Substitutions in a minibinder for a Burkholderia type III secretion protein

The starting design is a 69-residue helical minibinder, modelled with its second and third helices against a type III secretion protein from Burkholderia. All structures and outcomes here are model predictions, so experiments might show different effects on binding.

Target sequence: MPDDDHVVLQRFFASGGSIRMLADVERRDLDTLYAYATQLFDMGELHAARNFFLMLARVDHWNFDYWFALGLCQQRLARHDEAIFCFSRAGMIGVDDPRASYHAGVSYRLAGNLDYAAKAFRAALNWCGERDGHRDIKANAMQQLAQCEGET

Starting design: MSKKKMSAEELIKKIEEELKKYVKDNDIDVSDEKIESLLRIAEKIMEGSEVSEPLFELILIALIRSLND

The predicted pose of the binder on its target:
Amino acid sequence: MPDDDHVVLQRFFASGGSIRMLADVERRDLDTLYAYATQLFDMGELHAARNFFLMLARVDHWNFDYWFALGLCQQRLARHDEAIFCFSRAGMIGVDDPRASYHAGVSYRLAGNLDYAAKAFRAALNWCGERDGHRDIKANAMQQLAQCEGET
Amino acid sequence: MSKKKMSAEELIKKIEEELKKYVKDNDIDVSDEKIESLLRIAEKIMEGSEVSEPLFELILIALIRSLND
Repeated sequence: MPDDDHVVLQRFFASGGSIRMLADVERRDLDTLYAYATQLFDMGELHAARNFFLMLARVDHWNFDYWFALGLCQQRLARHDEAIFCFSRAGMIGVDDPRASYHAGVSYRLAGNLDYAAKAFRAALNWCGERDGHRDIKANAMQQLAQCEGET
Repeated sequence: MSKKKMSAEELIKKIEEELKKYVKDNDIDVSDEKIESLLRIAEKIMEGSEVSEPLFELILIALIRSLND
């Protein structure tokens, strides 16, 4: 079973990169790369955006935003197995952030896995709790859950 | 840790050179239109940005991977 460091090194070398370049990368470089990836995503250049977010997640694999954004790219590309993997990685980093569970549920639903979609939406509701800052995602998760359970 | 900055025009010319070199060196079956689209994307996203050498290399790697998409 490969770990994250093995996967990052494998992909980095496959794309022609070198270990020395990773040593020189600063946070502001990653922030700029993230801004570029977000622009690509907003422009609808989803394949390019995916490659930029993938690079980000490989360089800093403990970043919630990188895995979450990569997941959104994969979801928009209808690659739901890969999207769910990305949201699962994000959820392990930001355990109390309902966004990861919610969007995993959306991908499960779009892939036709209504049982897992329901489980993911319930998890999102649990992480929302009673905070007002999660009002919109809580309402969306409740609606989605009702639809998943009503379609049985 | 110091970084060399490049102008946007210099960056786009270098990206074009590196993409075309990669395509030739690896016998990649990609259209000229695909390369031009990646250059337009690169120009658009880097407009007004300062780009260090490490950042440039990451951008180039991501664009090279986009040749196969």

On the binder's second helix, I41, K44, I45 and M46 cover a target patch made of Y36, Q39, L40, M43, E45 and F52. In the following loop, binder S49 and S52 hydrogen bond to target Y36 and D29, respectively. The third helix lays P54, L55, L58, I59, I61, A62 and L63 along a largely nonpolar target surface that includes V25, L33, Y36, F52 and M55. Near the binder's C-terminus, S66 and D69 both hydrogen bond to target N51.

Each variant is compared with the template, meaning the best design so far, which is initially the starting design. Substitutions always refer to the binder.

Binding after S49Q is predicted to be on par with that of the template. The loop serine hydrogen bonds to target Y36, whereas the longer glutamine only grazes that ring. The pose also shifts, bringing binder R65 near the like-charged target R50. The serine's hydrogen bond appears dispensable, and the template stays as it is.

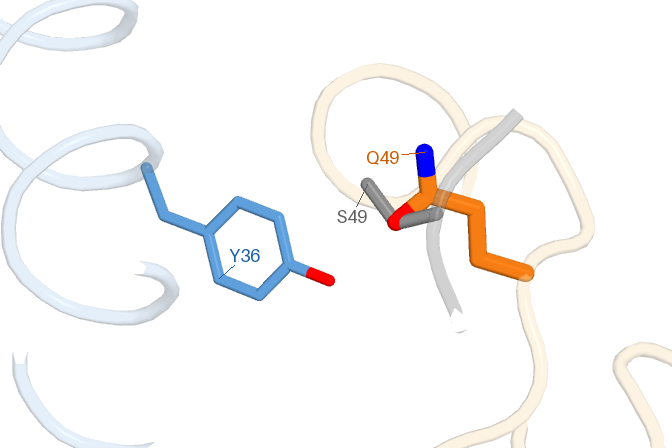
S49Q beside target Y36, with the old side chain in gray, the new one in orange and target residues in blue. In every panel, a dashed line is a polar contact in that particular model; only those that persist from model to model count as bonds in the text.

R65Q is expected to weaken binding greatly. R65, on the third helix, makes only slight contact with target N51 and L54, yet with glutamine the model cannot place the binder reliably. So light a contact does not explain the size of the drop, though the shorter side chain may offer less nonpolar surface than arginine's long stem.

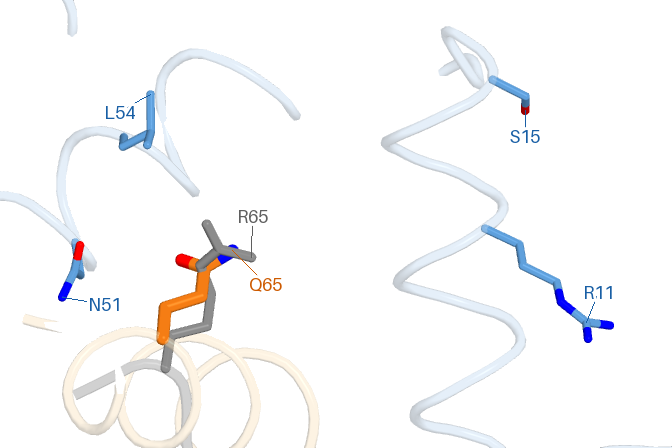
R65Q with target R11, S15, N51 and L54.

Relative to the template, D69N is likely very detrimental to binding. The terminal aspartate rests against target H47 and hydrogen bonds to N51, while the variant has no dependable pose. Asparagine has nearly the same shape but no charge, which suggests that the carboxylate matters here, perhaps because target R50 lies nearby.

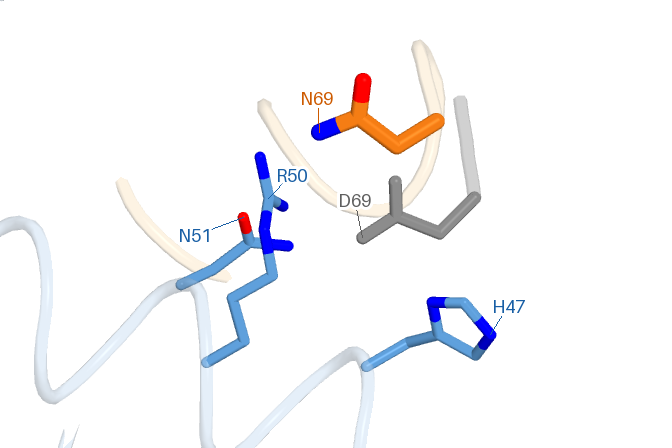
D69N, with the variant laid onto the earlier design's pose, near target H47, R50 and N51.

Predicted binding under I59T/S66E is severely impaired. In the template's third helix, I59 packs against target Y36 and F52, and S66 hydrogen bonds to N51. The variant's placement is uncertain. Threonine would put a hydroxyl against aromatic rings, and glutamate would put a larger, charged group where a small one fits. Either could be responsible.

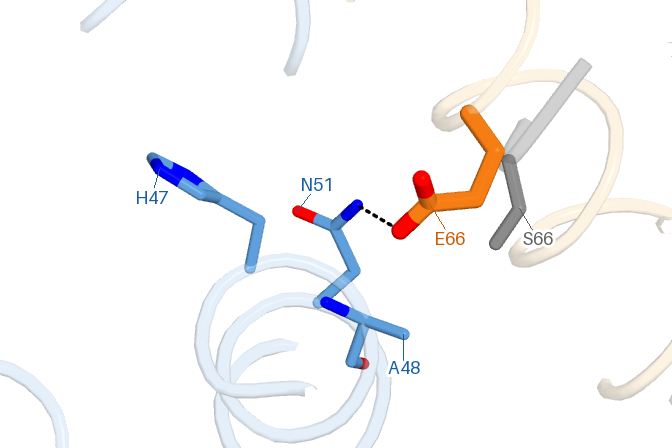
S66E with target H47, A48 and N51.

The computed outcome for K3R/S52K, compared with the template, is a large loss. Binder K3, in the N-terminal loop, only brushes target D24, while binder S52 hydrogen bonds to D29. No convincing complex emerges for the pair. Lysine might seem a good partner for an aspartate, but it is much longer than serine and could also meet target R28. This variant alone cannot separate the two substitutions.

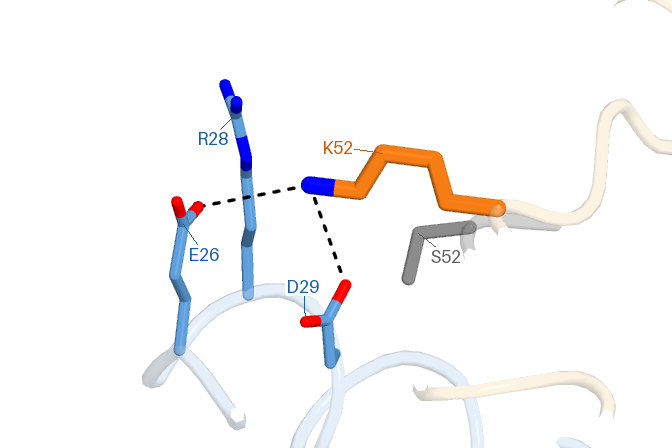
S52K with target E26, R28 and D29.

Basically, L58R pushes predicted binding far downward. L58 projects from the third helix into a nonpolar pocket of target V25, L33 and M55, and with arginine there the model finds no trustworthy pose. The likely cost is burying a charge among side chains that cannot compensate for it.

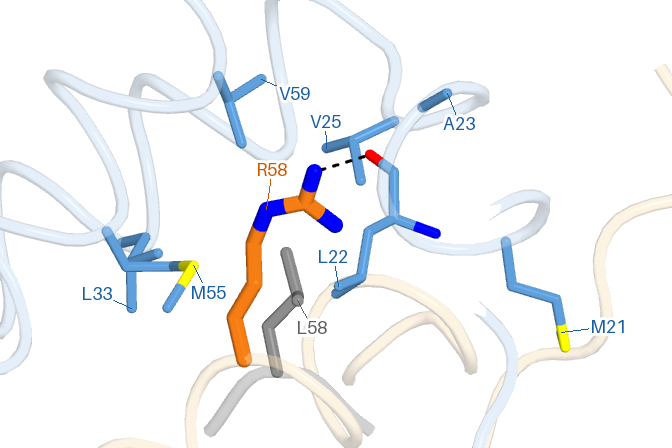
L58R among target residues including M21, V25, L33 and M55.

Binding after S49T/L58R is modelled as far worse than that of the template. Threonine retains a hydroxyl that could in principle replace the serine's bond to target Y36, but arginine again displaces the leucine that fills the V25, L33 and M55 pocket, and the pose is again unresolved. Since L58R alone causes a large drop, little can be learned about S49T.

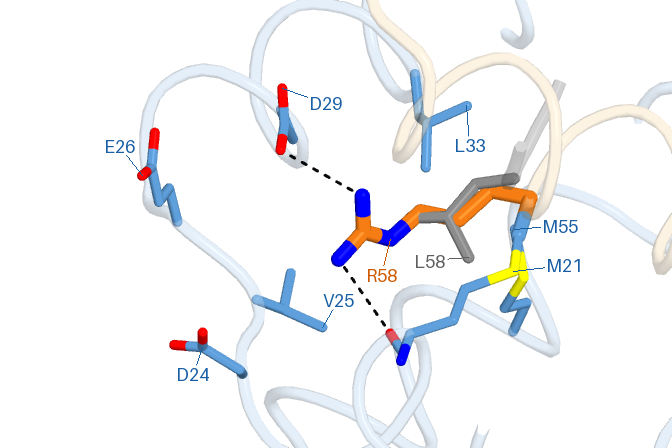
L58R from the S49T/L58R variant, with target residues including V25, D29, L33 and M55.

M1R/L63N is expected to weaken binding sharply. Binder M1 has only a glancing contact with target D24, whereas L63, on the third helix, packs against target F52. The model cannot settle on a placement for the variant. Trading leucine for a polar amide beside an aromatic ring is a plausible cause, but neither substitution is tested alone.

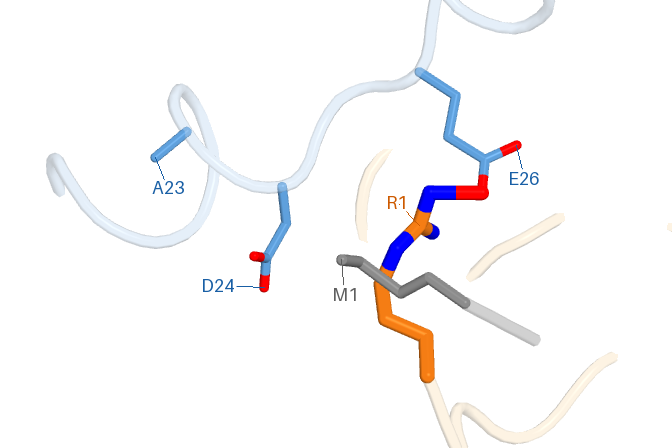
M1R with target A23, D24 and E26.

D69W is likely to do binding considerable harm relative to the template. The aspartate's contacts with target H47 and N51 give way to an uncertain pose. A bulky indole and a small amide both fare poorly at this position, and both remove the negative charge, which supports the idea that this end of the site prefers an acid.

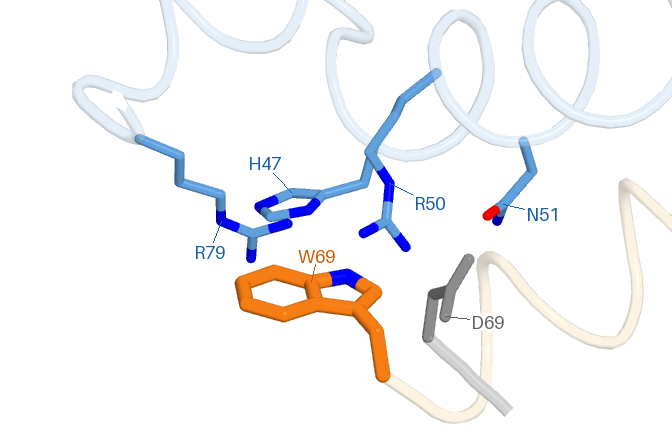
D69W with target H47, R50, N51 and R79.

Under I59L, modelled binding to the target is heavily impaired. Isoleucine sits against target Y36 and F52, and its isomer yields no reliable pose. The two are similarly hydrophobic, so shape is the probable issue: leucine branches one carbon farther from the backbone and may crowd the rings. The starting design remains the template.

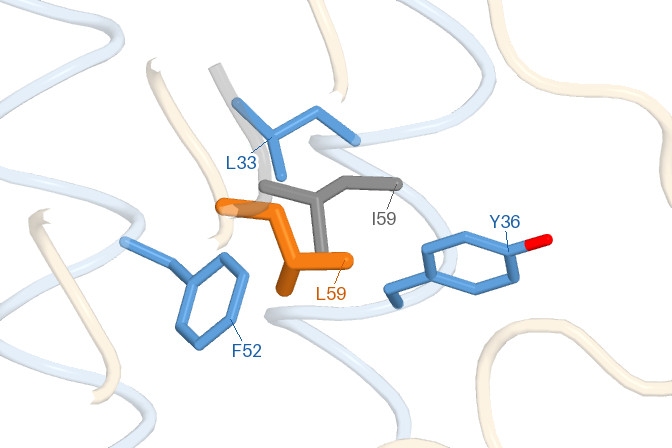
I59L with target L33, Y36 and F52.

The predicted outcome for S49Q/R65M, with the template as the point of comparison, is a gain. Q49 hydrogen bonds to target Y36, as the serine does. Where R65 only skims target N51 and L54, M65 packs against both and reaches D5, V8 and L9 near the target's N-terminus. S49Q alone makes little difference, so the comparison points to methionine, at least alongside Q49. Its flexible, uncharged chain probably suits this partly nonpolar patch. The variant becomes the template.

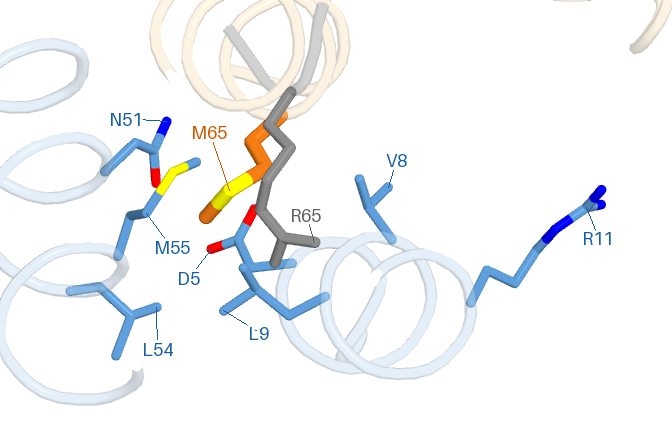
R65M with target residues including D5, V8, L9, N51 and L54.

In essence, L58N drives computed binding steeply downward. The leucine's packing against target V25, L33 and M55 is replaced by a complex the model cannot define. Asparagine is neutral and compact, so charge and bulk are unlikely to be the whole problem with arginine. This pocket seems to need a nonpolar occupant.

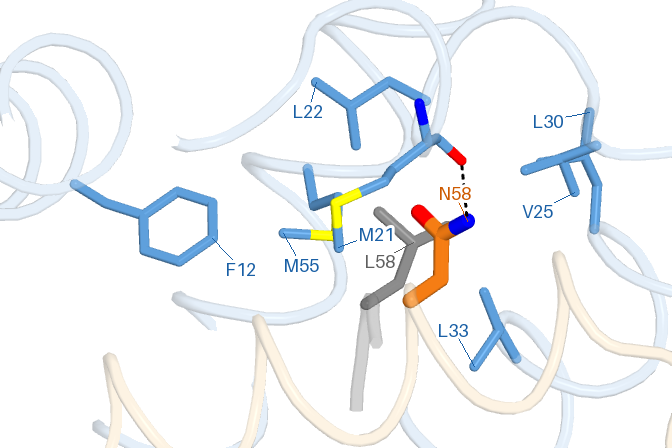
L58N among target residues including M21, V25, L33 and M55.

Binding after M65Q is predicted to be much worse than that of the template. Methionine lies against target D5, V8, L9, N51 and L54, while glutamine again leaves the pose in doubt. The two are similar in size, so the polar amide is the likely liability. Methionine and arginine's stem both offer a longer nonpolar stretch.

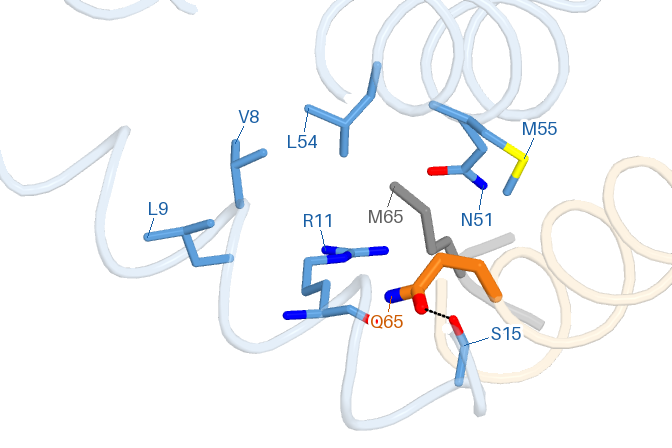
M65Q with target residues including V8, L9, N51 and L54.

A62N is expected to weaken binding substantially. The alanine's methyl group, midway along the third helix, packs against target F52, and the asparagine variant has no credible placement. A larger, polar side chain probably cannot fit where the helix approaches the target so closely.

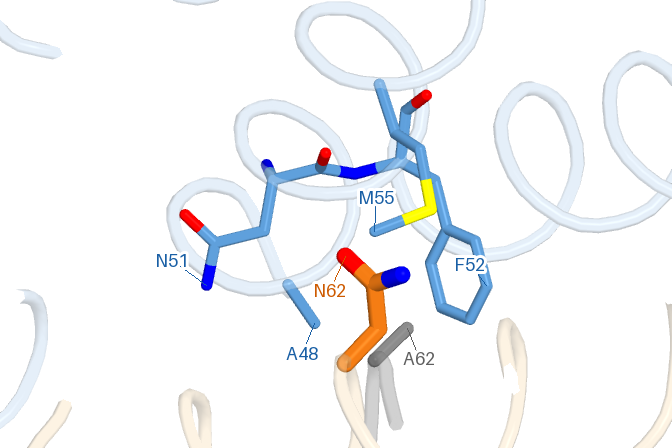
A62N with target A48, N51, F52 and M55.

Relative to the template, I59V is likely beneficial for binding. Valine keeps the isoleucine's contacts with target Y36 and F52, and binder L55 now packs against Y36 as well. Removing a methyl group may let the helix settle closer. Unlike leucine, valine preserves the branch next to the backbone, and unlike threonine it is wholly nonpolar. I59V is carried forward into the template.

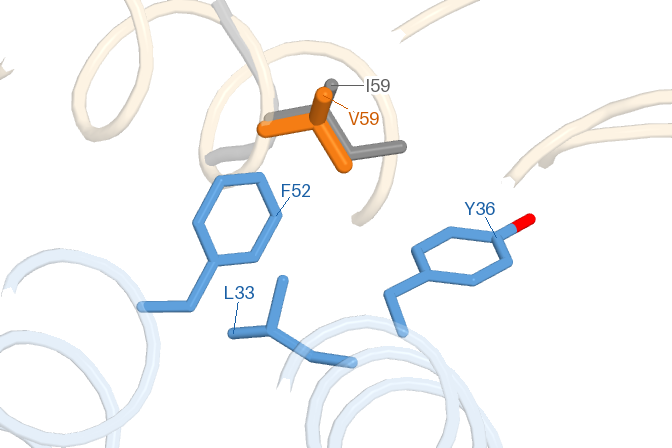
I59V with target L33, Y36 and F52.

Predicted binding under K3R is improved. In the current template, binder K3 forms a salt bridge with target E26, whereas R3 has no persistent contact with the target, so the contacts do not explain the gain. The result does make S52K the likelier cause of the K3R/S52K loss, although the template has changed since then. K3R is kept.

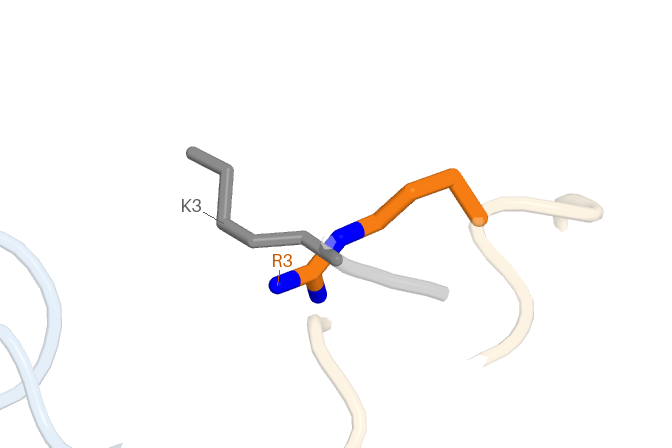
K3R, with the old binder laid onto the new pose and no target residue close enough to be drawn.

The best design overall is K3R/S49Q/I59V/R65M. It is predicted to bind far better than the starting design, and its interface is modelled with confidence. Binder E57 and L58 now also pack against target M21, while M65 retains its contacts with target N51 and L54.

Final design: MSRKKMSAEELIKKIEEELKKYVKDNDIDVSDEKIESLLRIAEKIMEGQEVSEPLFELVLIALIMSLND

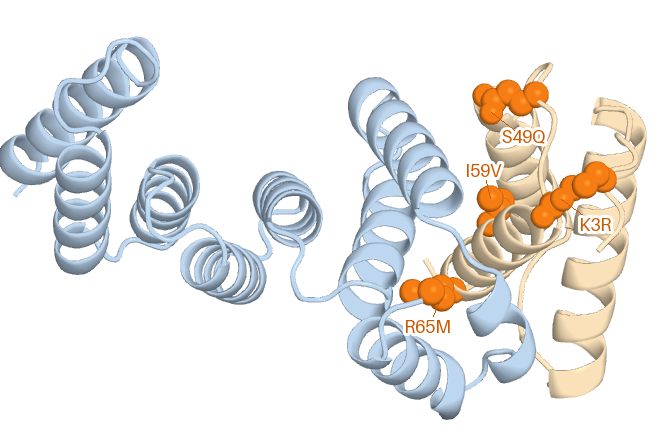
The whole final complex, with the target in pale blue, the binder in pale orange and side chains that differ from the start as orange spheres.

Against this target, the predictions favor a closely fitted nonpolar face on the binder's third helix. That means leucine at 58 for the pocket of target M21, V25, L33 and M55, a small beta-branched hydrophobe such as valine at 59 against Y36 and F52, alanine at 62 against F52, and methionine at 65 against N51 and L54. Binder I41, I45, M46, L55 and L63 extend this packing, though none is varied alone.

At the edges, the predictions favor aspartate at binder position 69, near target H47 and N51, and serine or glutamine at 49 beside Y36. The serines at 52 and 66 are worth keeping for their hydrogen bonds to target D29 and N51, although the evidence comes only from paired substitutions. Arginine at 3 is favored for reasons the interface does not reveal. The changes to avoid are polar or charged side chains at 58, leucine at 59, a larger polar residue at 62, glutamine at 65 and loss of the acid at 69.